# Substitutions in a nanobody designed against a DUF452 family protein

The target was a DUF452 family protein from the Chlorobium/Pelodictyon group.

Target sequence: MKHQWFKQDGGEELVLFFSGWGTDACHAGRLFRDSLDDGFGGDMLAFYDYTALTPDIDLQPELSLYRRITLIAWSFGVWAARAVPLPPIAAAVALNGTLFPVDRHRGIDPEIFQATHDGYGEDGRRRFERRMCGGTEVLSRFSECPSTRTTEDQKNELSSLQCLFSGPVLQPGWEYDHAFIGGRDAIFPAARQDAAWDATPRTLIAAMPHYPFFHCRTIREVTAWQA

Starting nanobody, numbered sequentially along the chain: QVQLQESGGGLVQTGGSLRLSCKASGRTSDINYYAWSRQAPGKQREFVASIRRRTGNTYYSGSVKGRFTVSRDNAKETVYLQMNDLKPEDSAVYYCAAGLRVDPYSPGEPGVYWGRGTQVTVSS

Co-folded model of the target and the binder:
């Protein structure tokens, strides 16, 4: 997985952000900037592109510079983050994703996943983005992050994930503390997310589609679940 | 605000058992989970086991799964690690940790508190 820093001062707080499939770090960067305006004083390290699950950074020395670590993961990033062994962390939050990413009961239906992969070209990309956003307001928010990734690059990542999902169950030494479920998620249906997180505290956001960052604009909004 | 005190370490023969205890004091109602980690000489600290305060869900590293059991006594604010079928590779300082849910916007508050550790030595 590739990385990008959004401030790297060390000290009090680091947010680890695990992006969705097919995105770059822009969505994490916007979440970070909006959080600075909201009074967030920590750093963010974003991960994206799960063609390989090993981080392209030597992560352990960097983690040692922070007193507190919070993890936020979105979509297939929820599963991919489990490839990263971490020390005991303060919190881990899942957004619109499960630990069973391609599964008839707890994830994306295998037939739908395969159809998305096989039909993924320029038109397939546009259709997926509309389904992910669920409406023009959310799509407009999504489109404010011009992608640096080609459609072919996104398809190659999806092909790699299909292989990796068949691999061994990852045991990273940490687990998610809370899951946010979009009630209008057309990619990971809310009922399947609810089933996947049956033993985990979870919040339904009734109006939220698969792209969560119209409804969740700051780190505070996705970490205030215990307040 | 949380203090953790481990006990129950010692010397044991291969195939033996030990039970570690960790007593929590201070802001214990805010604890989200307990964890056990260990560090052998010249190695990095590694995760061993954890237990969630609210759900009681347990989690184990692959190296100890099936041999170690983590448990919690709410009345005593104590977490336990039952270690069975001990091997020389299990020799380490064992640390108790407590994870608290802390607002990432809050300055100066750690999200994880650590105990001082207790030595476990498994002789061949």
């Amino acid at each position: 997985m590739k990385h990008q820093w959004f401030k790297q001062d060390g000290g009090e707080e680091l947010v680890l952000f695990f992006s969705g499939w097919g995105t770059d770090a822009c969505h994490a960067g916007r979440l970070f900037r909006d959080s600075l305006d909201d009074g967030f004083g920590g750093d963010m390290l974003a991960f994206y592109d799960y063609t390989a699950l090993t981080p392209d950074i030597d992560l352990q020395p960097e983690l040692s510079l922070y007193r507190r670590i919070t993890l936020i993961a979105w979509s297939f990033g929820v599963w991919a983050a489990r490839a990263v062994p971490l020390p005991p962390i303060a919190a881990a939050v899942a957004l619109n994703g499960t630990l069973f990413p391609v599964d008839r009961h707890r994830g994306i239906d295998p037939e739908i996943f395969q159809a998305t992969h096989d039909g993924y070209g320029e038109d397939g990309r546009r259709r997926f983005e509309r389904r992910m956003c669920g409406g023009t307001e959310v799509l407009s928010r999504f489109s404010e992050c011009p992608s640096t990734r080609t459609t072919e690059d996104q398809k190659n990542e999806l092909s790699s994930l299909q292989c990796l999902f068949s691999g061994p169950v990852l045991q990273p030494g940490w687990e998610y503390d809370h899951a946010f479920i979009g009630g209008r998620d057309a990619i990971f249906p809310a009922a399947r997310q609810d089933a996947a997180w049956d033993a985990t505290p979870r919040t339904l956001i009734a109006a939220m589609p698969h792209y969560p960052f119209f409804h969740c604009r700051t780190i505070r909004e996705v970490t205030a679940w215990q307040a | 605000q949380v203090q953790l005190q481990e006990s129950g370490g010692g010397l044991v023969q291969t195939g033996g058992s030990l039970r570690l205890s960790c007593k929590a004091s201070g802001r214990t109602s805010d604890i989200n989970y307990y964890a056990w980690s260990r560090q052998a000489p010249g190695k990095q600290r590694e995760f061993v086991a954890s237990i969630r305060r609210r759900t009681g869900n347990t989690y184990y590293s692959g190296s100890v799964k099936g041999r170690f059991t983590v448990s919690r006594d709410n009345a005593k604010e104590t977490v336990y690690l039952q270690m069975n079928d001990l091997k020389p590779e299990d020799s380490a300082v064992y640390y108790c940790a407590a994870g608290l849910r802390v607002d990432p916007y809050s300055p100066g508050e750690p999200g994880v508190y650590w105990g001082r550790g207790t030595q476990v030595t498994v002789s061949s």

All structures and changes in binding described here were predicted by computation, and none was measured.

## R52H/V102D

The R52H/V102D design was built from the starting nanobody and was predicted to be much the weaker binder. In CDR2, R52 had formed salt bridges with target E175 and D177 and a hydrogen bond to the E175 backbone, while V102 in CDR3 had rested against target R68. The variant could not be placed reliably on the target, so its contacts offered no explanation, and neither substitution could be blamed alone. The starting nanobody remained the working design.

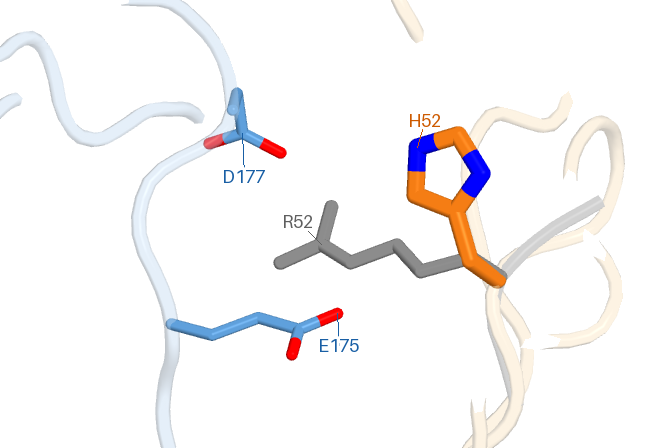
R52H, laid onto the earlier design's pose, with the old side chain in gray, the new one in orange and target E175 and D177 in blue. In every panel, a dashed line is a polar contact in that particular model; a bond that most other predictions lack is treated as absent in the text.

## R101K

By the model's reckoning, R101K bound more weakly than the working design. The CDR3 arginine had packed against target W225, whereas lysine only grazed target Q226. The flat guanidinium group probably suited the tryptophan surface better than a small terminal amine did. R101 was retained.

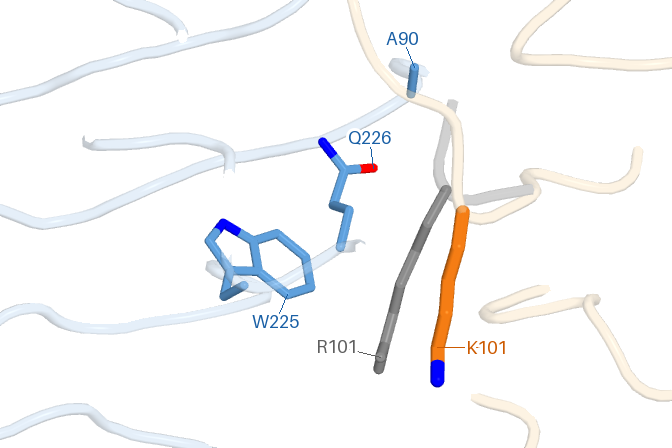
R101K with target A90, W225 and Q226.

## N32R/G99V/P107S

N32R/G99V/P107S pushed predicted binding upward and became the working design. In CDR1, N32 had hydrogen-bonded to target D177; arginine formed a salt bridge there and also reached the backbone of target A90. In CDR3, valine packed against target P88, where glycine had made no lasting contact, while S107, like the proline before it, only brushed target E12.

Elsewhere, binder D103 lost its bonds to target R68 and R220, and binder P104 left target T70. The new charge pair and hydrophobic packing plausibly outweighed these losses, although their contributions were not separated.

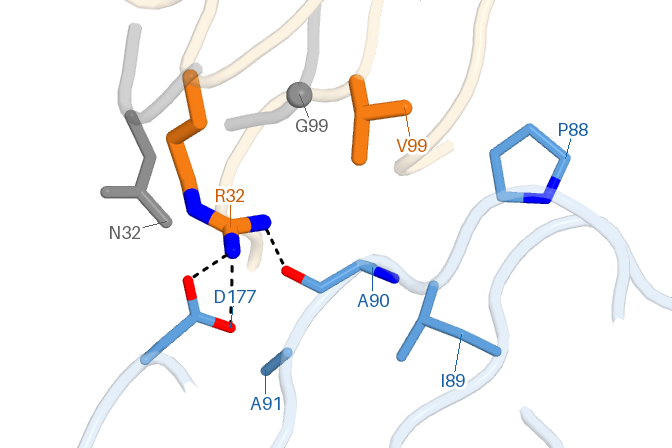
N32R and G99V with target P88, I89, A90, A91 and D177.

## N57R

Built from the working design, N57R was predicted to be the stronger binder and was carried forward. The CDR2 asparagine had hydrogen-bonded to target E175; arginine lay against that glutamate and formed a salt bridge with it. The gain belonged to this substitution alone, and suggested that a long, positive side chain complemented the carboxylate better than a short, neutral amide.

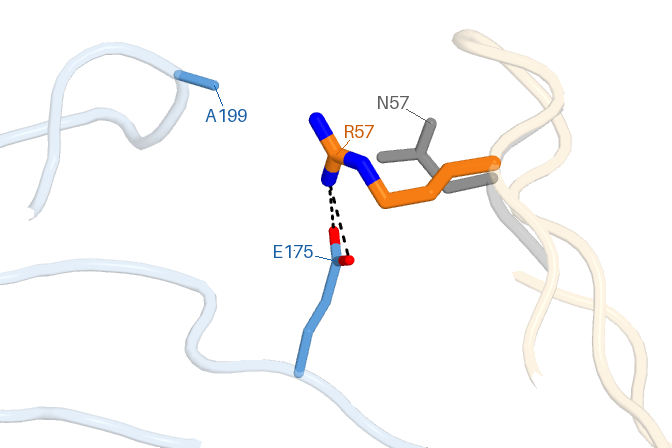
N57R with target E175 and A199.

## Y105W/V112L

The model judged Y105W/V112L a far weaker binder than the working design, and it was discarded. In CDR3, Y105 had nestled among target D38, G39, F40, I219 and R220, hydrogen-bonding to D38 and the R220 backbone. Tryptophan kept the packing but exchanged those bonds for one to target T223. Binder L112 preserved the contact with target P88 and added a main-chain bond to target R67.

Despite some new packing elsewhere, binder R101 parted from target W225, and binder G108 lost its bond to target E12. Removal of the tyrosine hydroxyl may have been costly, but it was not tested alone.

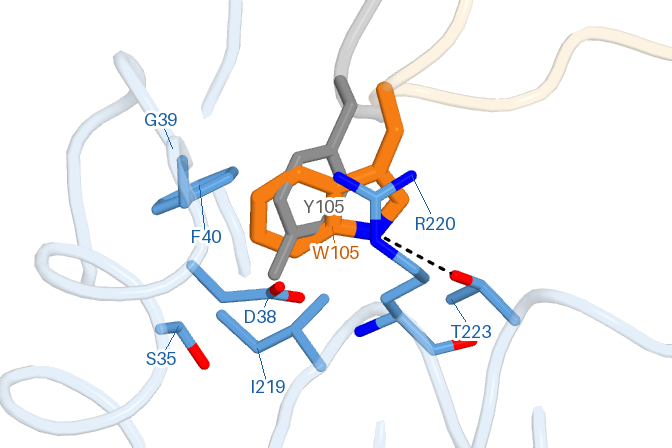
Y105W with target D38, G39, F40, I219, R220 and T223.

## G111Y

G111Y drove predicted binding sharply downward and was not kept. This CDR3 glycine had lain just within reach of target R67, R68 and A90. No dependable pose emerged for the variant, leaving the cause uncertain, although the loop may have relied on the small size or backbone freedom of glycine.

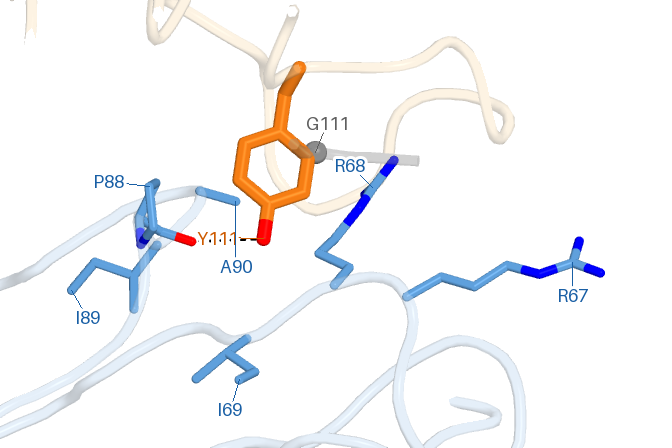
G111Y with target R67, R68, I69, P88, I89 and A90.

## R52M/E109R

R52M/E109R, derived from the working design, was computed to be the stronger binder and replaced it. In CDR2, methionine still packed against target E175 but gave up the backbone hydrogen bond and the salt bridges to target E175 and D177, which were evidently dispensable in this context. In CDR3, R109 made the same backbone bonds to target E12 and R68 as glutamate had.

The contacts therefore did not explain the gain. Binder R57 may already have satisfied the charge of target E175, and reversing the charge at binder position 109 may have eased repulsion from target E12.

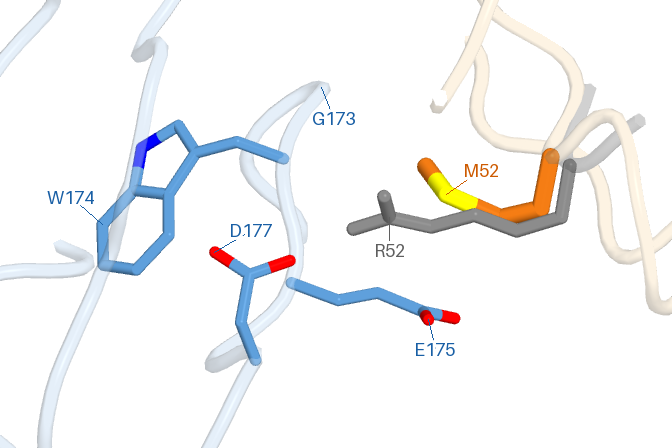
R52M with target G173, W174, E175 and D177.

## R32K/P104L/S107T

According to the model, R32K/P104L/S107T bound far more weakly than the working design, which was left unchanged. In CDR1, lysine retained the links to target D177 and A90 but lost the bond to the target I89 backbone. In CDR3, P104 had packed against target E13 and T223 and made a backbone bond to target R68; leucine instead met target V15, F40 and I219. Binder residue 107 remained peripheral.

The neighbouring binder residue Y105 also lost its contacts with target D38 and I219. One interpretation was that the rigid proline had held the tyrosine in place, though the accompanying substitutions could have contributed.

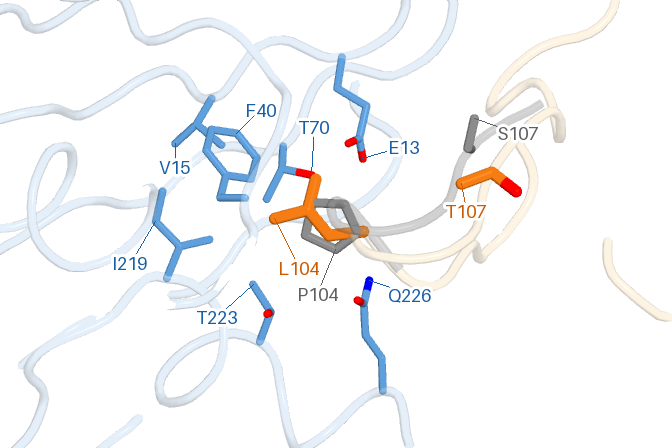
P104L and S107T with target E13, V15, F40, I219 and T223.

## P104W

P104W sent predicted binding steeply downward and was rejected. The variant had no trustworthy pose to compare with the proline's contacts at target E13, R68 and T223. As a lone substitution, however, it showed that this CDR3 position tolerated tryptophan poorly, perhaps through added bulk, lost backbone restraint or both.

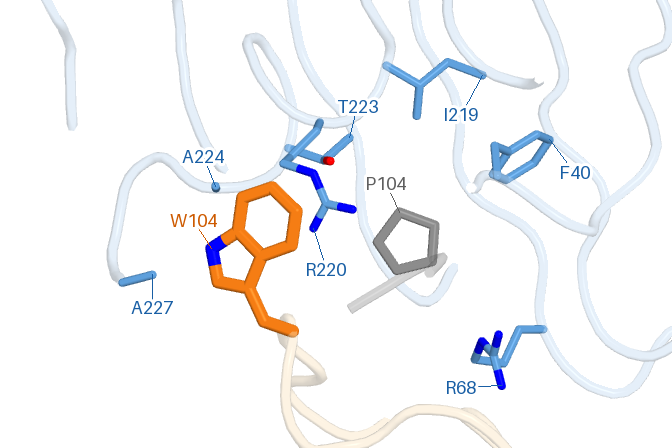
P104W, laid onto the earlier design's pose, with target F40, R68, I219, R220 and T223.

## M52Y/R109Y/G111Y

The M52Y/R109Y/G111Y design was made from the working design and was predicted to be by far the weaker binder. In CDR2, Y52 kept its packing against target E175 and added a bond to that residue's backbone. In CDR3, Y109 lost the backbone bonds to target E12 and R68. Binder Y111 spread across target R67, R68, P88, I89 and A90 and bonded to the target backbone at I69 and P88, but forfeited the glycine's main-chain bond with target R67.

Packing by binder Q44, S50 and P110 also disappeared. Accommodating a ring at binder position 111 may thus have disturbed the wider interface, consistent with the result for G111Y alone. None of the tyrosines was adopted.

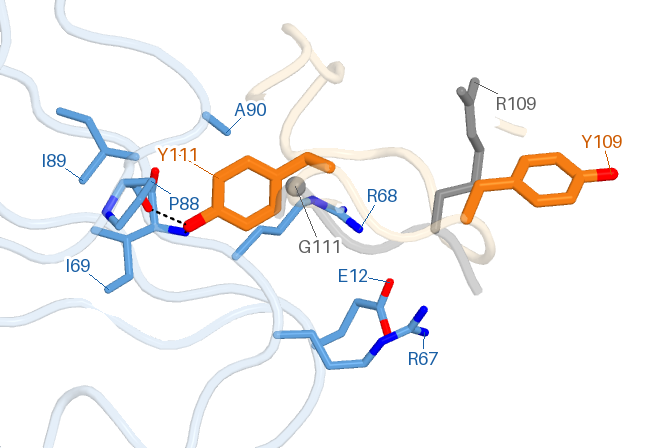
G111Y and R109Y with target E12, R67, R68, I69, P88, I89 and A90.

## Y33W/Y59L/S107L

The model rated Y33W/Y59L/S107L a much weaker binder than the working design, and it was set aside. In CDR1, Y33 had bonded to the target I89 backbone and leaned on target W174. In CDR2, Y59 had covered target G173 and E175 and hydrogen-bonded to the latter, while S107 in CDR3 had scarcely met the target. Loss of the tyrosine hydroxyls was a possible cause, but the variant's placement was too uncertain to tell.

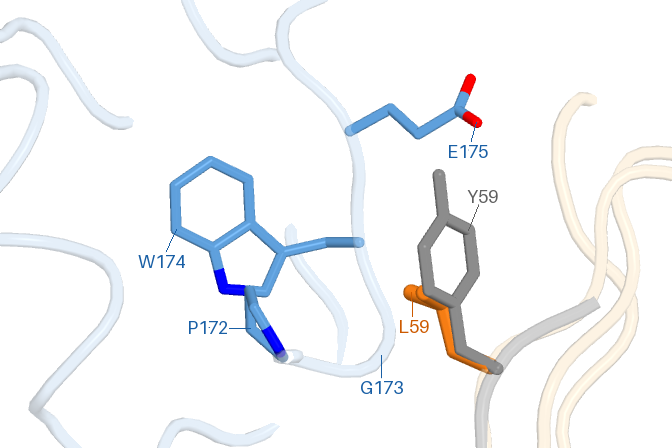
Y59L, laid onto the earlier design's pose, with target P172, G173, W174 and E175.

## Y59L/P110Y

Y59L/P110Y lowered predicted binding greatly and was not carried forward. In CDR2, leucine still packed against target G173 and E175 but could not hydrogen-bond to the glutamate. In CDR3, Y110 contacted target R67, as proline had. Binder F47 gained contact with target P172, whereas binder S50 and M52 lost their packing against target G173 and E175, respectively. A loosened CDR2, a less constrained CDR3 or both could have accounted for the decline.

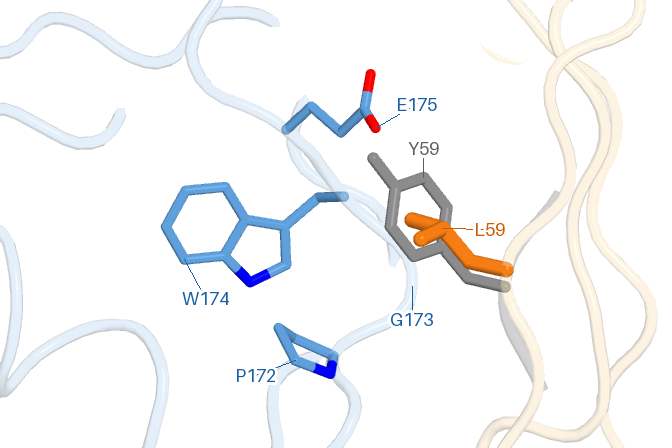
Y59L with target P172, G173, W174 and E175.

## L100A/Y105W/V112I

Built from the working design, L100A/Y105W/V112I was expected to bind far more weakly and was dropped. Within CDR3, residue 100 stayed at the margin of target A90, and I112 kept its contact with target P88 while adding packing and a main-chain bond to target R67. Binder W105 occupied the tyrosine's site without its hydrogen bonds to target D38 and R220.

Binder P104 also lost contact with target E13, and binder G108 again lost its bond to target E12. The recurrence cast suspicion on Y105W, although both designs containing it also altered binder V112.

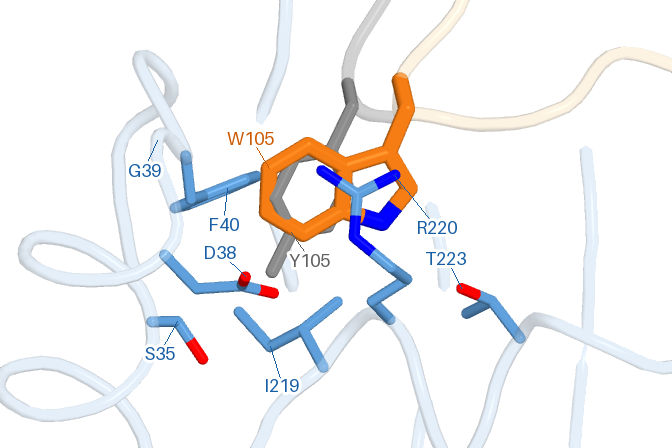
Y105W with target D38, G39, F40, I219, R220 and T223.

## R32N/R57N/P104V

By the model's estimate, R32N/R57N/P104V was a far weaker binder than the working design, which was retained. Restoring the CDR1 and CDR2 asparagines reduced the salt bridges with target D177 and E175 to hydrogen bonds and removed the bonds to the target backbone at I89 and A90. In CDR3, valine kept the packing against target E13 and T223 but not the backbone bond to target R68.

The pose shifted, and binder Y105 and G108 lost contacts with target D38 and E12, respectively. The result agreed with the earlier benefit of N57R, but the effects of charge and loop shape could not be separated.

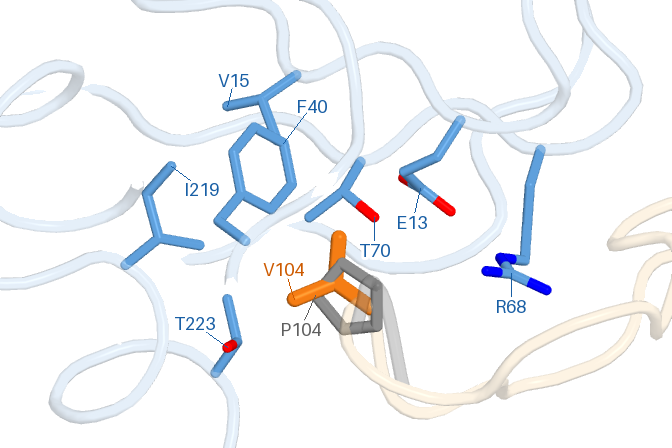
P104V with target E13, V15, F40, R68, I219 and T223.

## The final design: N32R/R52M/N57R/G99V/P107S/E109R

The best design overall was the one reached with R52M/E109R. It was predicted to bind far better than the starting nanobody, and its interface was modelled with confidence.

Final sequence: QVQLQESGGGLVQTGGSLRLSCKASGRTSDIRYYAWSRQAPGKQREFVASIMRRTGRTYYSGSVKGRFTVSRDNAKETVYLQMNDLKPEDSAVYYCAAVLRVDPYSSGRPGVYWGRGTQVTVSS

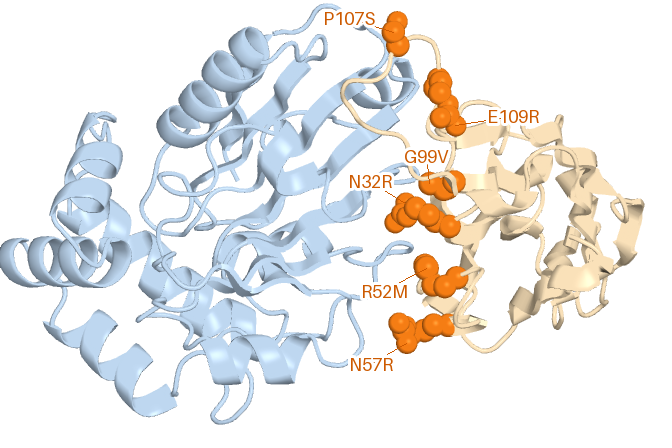
The final complex, with the target in pale blue, the binder in pale orange and side chains that differ from the start as orange spheres.

## What the predictions favored

Opposite the target's acidic E175 and D177, the predictions favored arginine at binder positions 57 and 32, with the firmer evidence for 57. Positive charge was not needed throughout, since methionine sufficed at binder position 52. Binder Y33 and Y59 combined packing with hydrogen bonding nearby, and hydrophobic V99, V112 and W114 of the binder gathered around target P88.

In CDR3, the predictions favored arginine over lysine at 101, proline at 104, glycine at 111 and a tyrosine at 105 able to bond to target D38 and R220. This loop held target E12, R67 and R68 largely through its backbone, so its shape probably mattered as much as its side chains. The clearest substitutions to avoid were large aromatics at binder positions 104 and 111; replacing binder Y59 or Y105 was also disfavored, though only tested in combination. Added local contact did not ensure better predicted binding when established contacts were lost elsewhere.